Mutating a minibinder against a Paenibacillus XRE-family regulator

Target, an XRE-family helix-turn-helix DNA-binding transcriptional regulator: MLSQRLLALRKEKKLTQQEISKLLKMARTTYSGYENGSREPDNETLDKIANFFGVSVDYLLGRTEQKKQVLSESSRVLIDSLNLTDEEIMSRIKFEVDGIALEEEDIIRFIALVRTERAMKKNRDKTE

Starting binder, 64 residues: NPPPSRRRLIVIEIVVTIDSDSPELRELGRALGRRLGRLLTRIARREFGEDAEVIVVIFVERAQ

Folding the sequences together gives this model.
């Protein structure tokens, strides 16, 4: 089941095995083994793959047919986190984008954008 | 003759570091990372064309 779902998910993103293995930071032969069923990933690797595709580990393993499992629980956690103060979020969570750490100012702006996304769209249409 | 090409591929890697390995904090980090990824995808497509293929890779790690 895992191998069939990995193949379908990779094809949906239009990636070669070489491309996806590079993105997942593993050897192509390792990834190929997962896709053809000759190798089984450990739990840490399953989490990486699931996160990459935006699906649950349960979906990868064939325990559910719901591809978008993340929406139900992640949405509730996200909603609850938006009620946290910016200081609480910044003290507990750090972000790097392409190896570059986001500074506090950037994170504050990101959280503000999340909370006021509709207003930011409006300003972009009017400015410049 | 332009080469027959794949669409432009843009890869954005997000590493979310959490201060403890609680399931709630891990899910929060992943959810915020996905939100950041959607924002960055929108920006990338505006900068490089709507036909750009944008792949966001998110890792959630615990601070040591």
């Amino acid at each position: 089941m895992l191998s069939q779902r990995l193949l379908a998910l990779r094809k949906e993103k239009k990636l070669t095995q070489q491309e996806i293995s590079k993105l997942l930071k593993m050897a192509r032969t390792t990834y190929s083994g997962y896709e053809n069923g000759s190798r089984e990933p450990d739990n840490e690797t399953l989490d990486k793959i699931a996160n990459f595709f935006g699906v649950s580990v349960d979906y990868l393993l064939g325990r559910t047919e719901q591809k978008k499992q993340v929406l139900s629980e992640s949405s509730r956690v996200l909603i609850d986190s938006l009620n946290l103060t910016d200081e609480e979020i910044m003290s507990r969570i750090k972000f790097e984008v392409d190896g570059i750490a986001l500074e506090e100012e950037d994170i504050i702006r990101f959280i503000a954008l999340v909370r006021t996304e509709r207003a930011m769209k409006k300003n972009r249409d009017k400015t410049e | 003759n332009p080469p027959p090409s794949r669409r432009r591929l843009i890869v954005i890697e997000i590493v979310v570091t959490i201060d403890s390995d609680s399931p709630e904090l891990r899910e929060l980090g992943r959810a915020l990372g996905r939100r950041l990824g959607r924002l960055l995808t929108r920006i990338a497509r505006r900068e490089f064309g709507e036909d750009a293929e944008v792949i966001v890779v998110i890792f959630v790690e615990r601070a040591q």

At the starting site, the binder's first strand paired its backbone with target K94, E96 and D98. Its first helix lay against target I93, F95, V97, F110 and V114, and its second strand covered target L23 and F52. All structures and binding outcomes here were estimated by computation, and none was measured. Each design was compared with the parent sequence, meaning the best one up to that point.

Checked in silico, V15I with G29A looked like a binder upgrade. Strand position 15 kept its backbone hydrogen bond to target E96. Helix position 29, which had grazed target I93, had no steady contact as alanine, while binder L39 gained packing on target L113. Alanine generally stabilizes helices relative to glycine, but neither mutation was tested alone. Both entered the parent sequence.

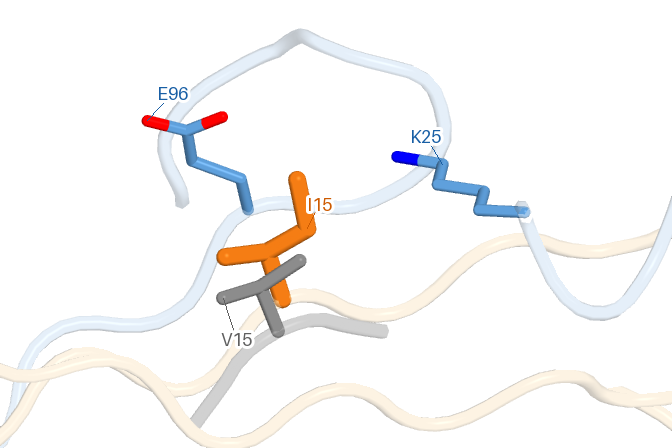
V15I near target K25 and E96, with the old side chain gray, the new one orange and target residues blue. In every panel, a dashed line is a polar contact in that particular model; the description keeps to bonds found in a majority of the models.

For E24F, the computed call was no difference. This helix position packed on target L82 with either side chain, and binder L32 picked up target I79. An aromatic ring apparently offered nothing over glutamate's own carbon chain, and E24 stayed.

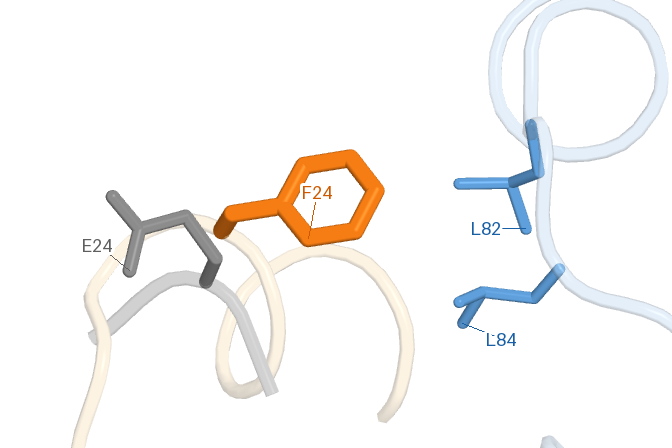
E24F near target L82 and L84.

With D19Y, predicted affinity worsened greatly. In its loop, D19 had engaged target R92 through a backbone hydrogen bond, packing and a salt bridge. The mutant could not be placed reliably on the target. Tyrosine is bulky and cannot supply the negative charge, and either might explain the loss.

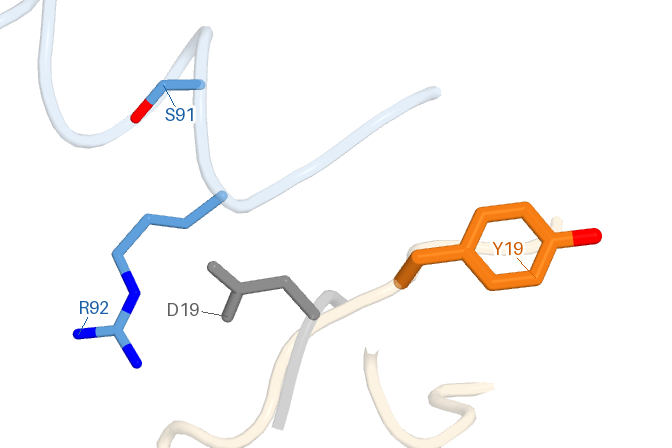
D19Y laid onto the earlier design's pose, near target S91 and R92.

I14L was modelled as a probable wash. In the first strand, isoleucine had only brushed target E96, and leucine brushed F95, E96 and V97, while binder L39 lost target L113. Neither isomer engaged the target much, and I14 was retained.

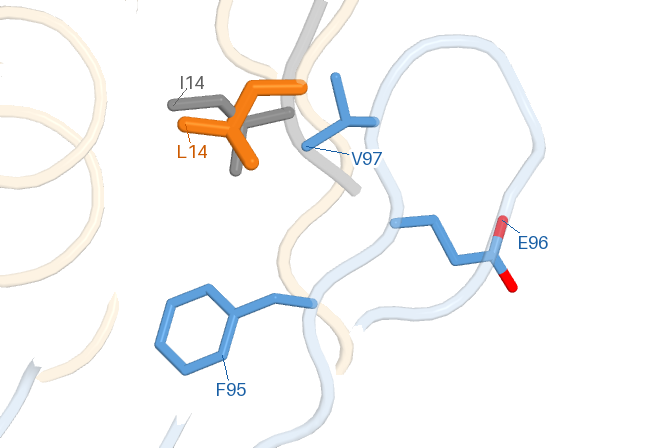
I14L near target F95, E96 and V97.

I14L together with V57R likely made a poorer binder than the parent sequence. V57, in the second strand, had rested on target L23 and F52, and the mutant's placement was uncertain. Since I14L alone had been neutral, arginine was the probable cause, bringing a long, charged side chain to a hydrophobic patch.

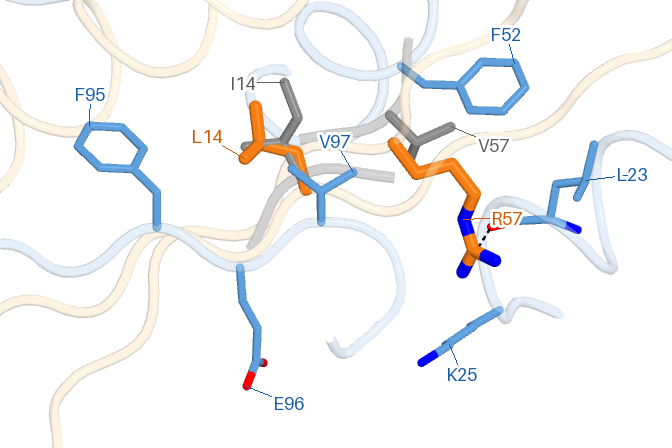
V57R and I14L with target L23, K25, F52, F95, E96 and V97.

In silico, R34T with V57F looked like a downgrade. Helix residue R34 had hydrogen-bonded to target N51 and packed against N51 and L71, and the model found no dependable arrangement for the mutant. Threonine may have been too short, or phenylalanine too large for valine's place on target L23 and F52. The two effects could not be separated.

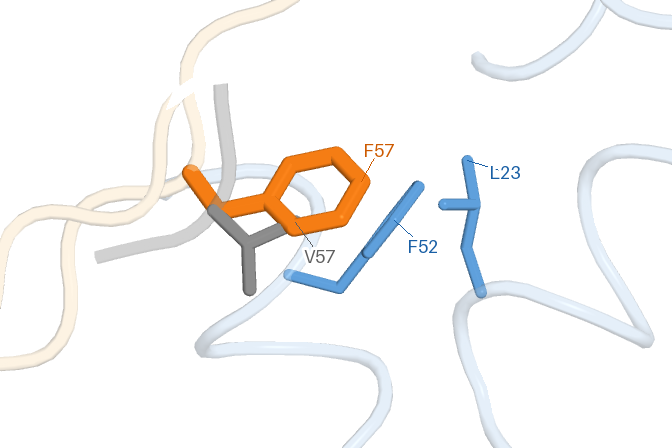
V57F near target L23 and F52.

The prediction for E13R was far worse. Strand residue E13 had formed a salt bridge with target K25 and hydrogen-bonded through its backbone to target D98. No trustworthy complex emerged with arginine. Reversing the charge presumably turned attraction to K25 into repulsion, right beside the strand pairing.

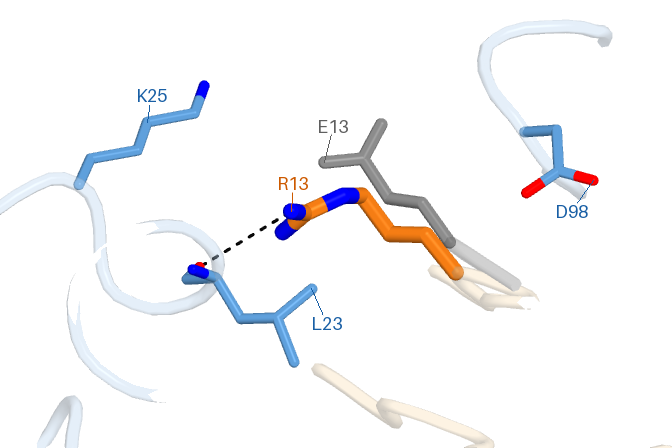
E13R near target L23, K25 and D98.

With I15T, predicted affinity was maintained. The backbone hydrogen bond to target E96 persisted, as it had with valine and isoleucine. All three are beta-branched and suit strands, so conformation may have mattered more here than hydrophobicity. The parent sequence kept I15.

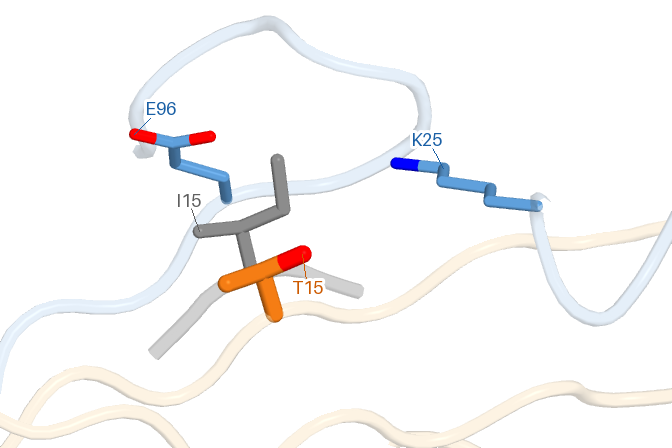
I15T near target K25 and E96.

I18Q with L32V was computed to be a severe impairment. I18, in the first strand, had lightly touched target R92 and I93, while helix residue L32 had packed on target F95. The mutant had no well-defined position on the target. Glutamine could have weakened the binder's own core, and valine is shorter than leucine and less suited to helices, but neither was isolated.

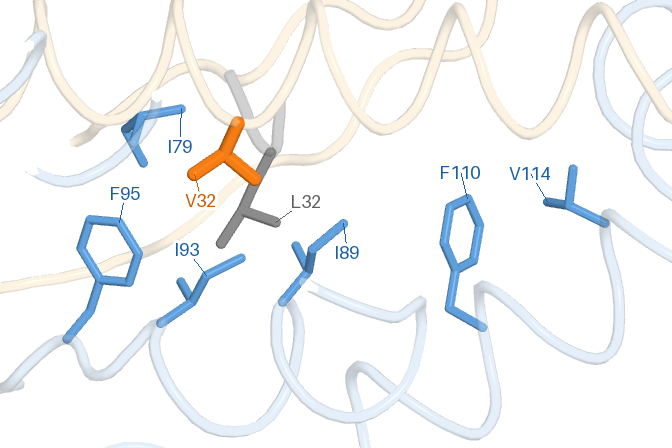
L32V with target I79, I89, I93, F95, F110 and V114.

E27A likely made a better binder than the parent sequence, by prediction. This helix position only skimmed target L78 before and after, so the contacts did not explain the gain. Removing a charge beside a hydrophobic residue was one possibility. A27 was carried forward.

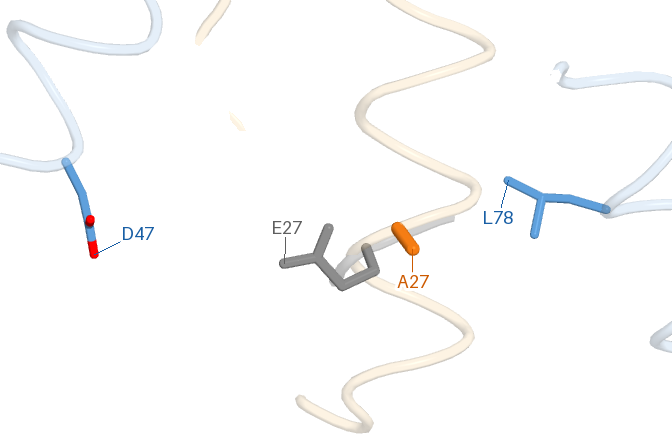
E27A near target D47 and L78.

Checked computationally, L28T looked like a large downgrade. From the helix, L28 had nestled among target L78, I79, L82 and I93, and with threonine the binder could not be positioned convincingly. A shorter, polar side chain probably left this hydrophobic pocket underfilled.

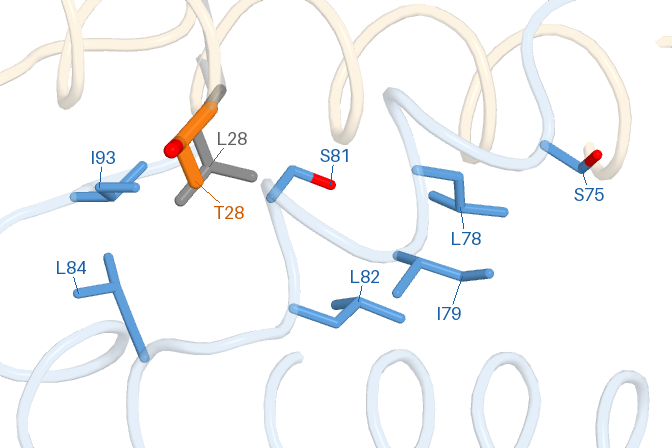
L28T with target S75, L78, I79, S81, L82, L84 and I93.

For E53N, the computed call was better. In the second strand, glutamate had leaned on target K14, whereas asparagine hydrogen-bonded to the backbone of target K13. Binder L9 also gained packing on target L15 and E19, and binder R35 on target E117. Asparagine's amide can donate a hydrogen bond, which a carboxylate cannot, and this may have seated that edge more closely. N53 joined the parent sequence.

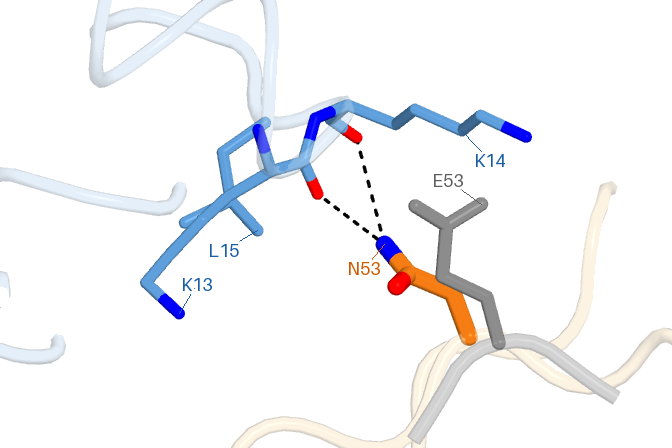
E53N near target K13, K14 and L15.

With L25Q, predicted affinity fell sharply. This helix leucine had packed on target R92 and I93, but glutamine held no lasting contact. Binder D19 also lost its salt bridge and S20 its hydrogen bond, both to target R92, and binder L32 left target V114. The leucine's hydrophobic packing thus seemed to support the neighboring polar interactions.

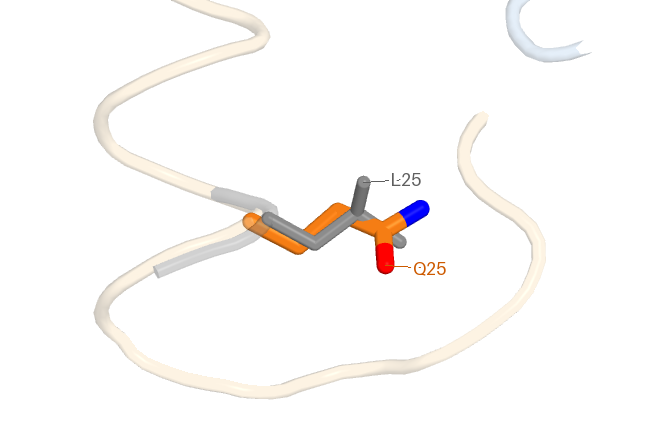
L25Q with the old binder laid onto the new pose, where no target residue is close enough to be drawn.

D19S was modelled as a major impairment. Serine preserved the backbone hydrogen bond and packing with target R92, but not the salt bridge. The binder shifted, pulling its E24 off target L82 and its L28 off L78 and L82. Since small serine and large tyrosine both fared badly, the missing negative charge was the simplest shared explanation.

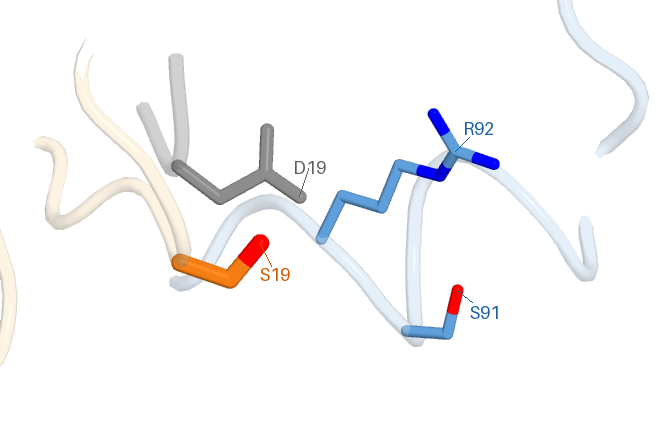
D19S near target S91 and R92.

R35H was predicted to be on par with the parent sequence. The helix arginine had packed on target F110 and E117, forming a salt bridge with the latter. Histidine kept F110, added target V114 and hydrogen-bonded to E117. These contacts plausibly compensated for the salt bridge, and R35 remained.

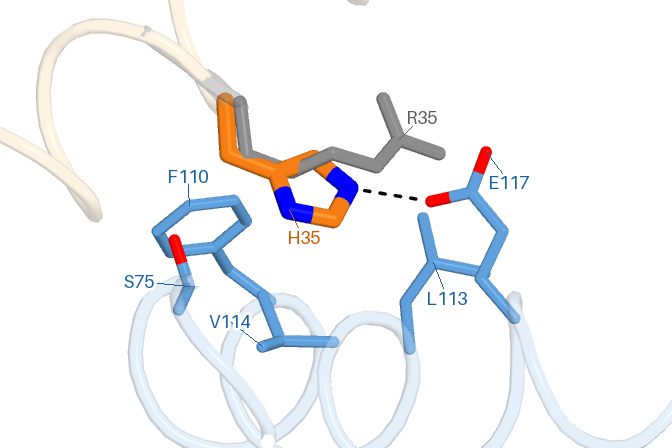
R35H with target S75, F110, L113, V114 and E117.

In silico, V11P looked like an upgrade. Valine in the first strand had packed on target L23, whereas proline only grazed L23 and D98, and binder F59 regained packing on target K48. The weaker local contact did not account for the gain, though proline may have stiffened the backbone in a useful shape. P11 was kept.

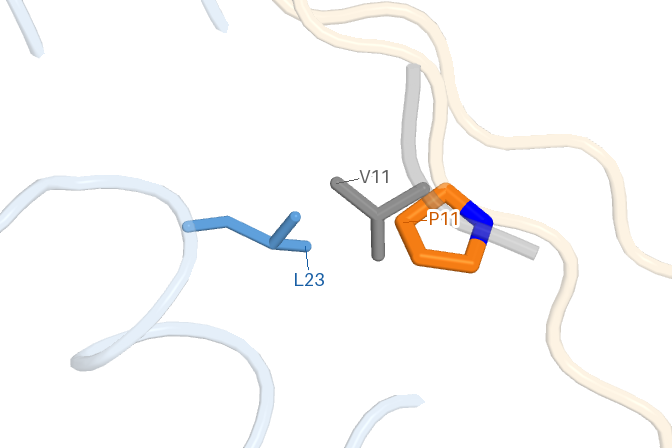
V11P near target L23.

That design was the best overall, combining V11P, V15I, E27A, G29A and E53N. Its modelled interface was confident, and it was predicted to bind far better than the starting design.

Final binder: NPPPSRRRLIPIEIIVTIDSDSPELRALARALGRRLGRLLTRIARREFGEDANVIVVIFVERAQ

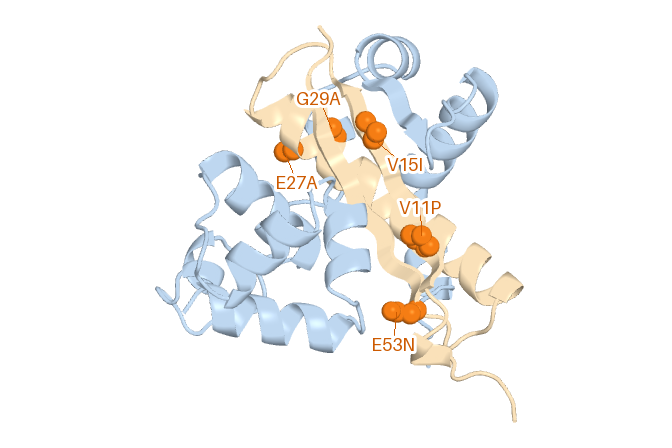
The whole final complex, with the target pale blue, the binder pale orange and side chains that differ from the start as orange spheres.

Overall, the predictions favored a binder strand paired with target K94, E96 and D98, flanked by acidic side chains: binder E13 for target K25 and binder D19 for target R92. They favored leucines on the helix, with L25 on target I93 and L28 among target L78, I79, L82 and I93. Binder L32 on target F95, F110 and V114, and compact, hydrophobic V57 on target L23 and F52, also carried the interface, although they were only mutated alongside other positions.

At the margins, the predictions preferred proline at binder position 11, alanine at 27 and asparagine at 53, and they tolerated the alternatives tried at 14, 15, 24 and 35. They argued against losing either flanking acid, making position 25 or 28 polar, and probably placing a long, charged side chain at 57.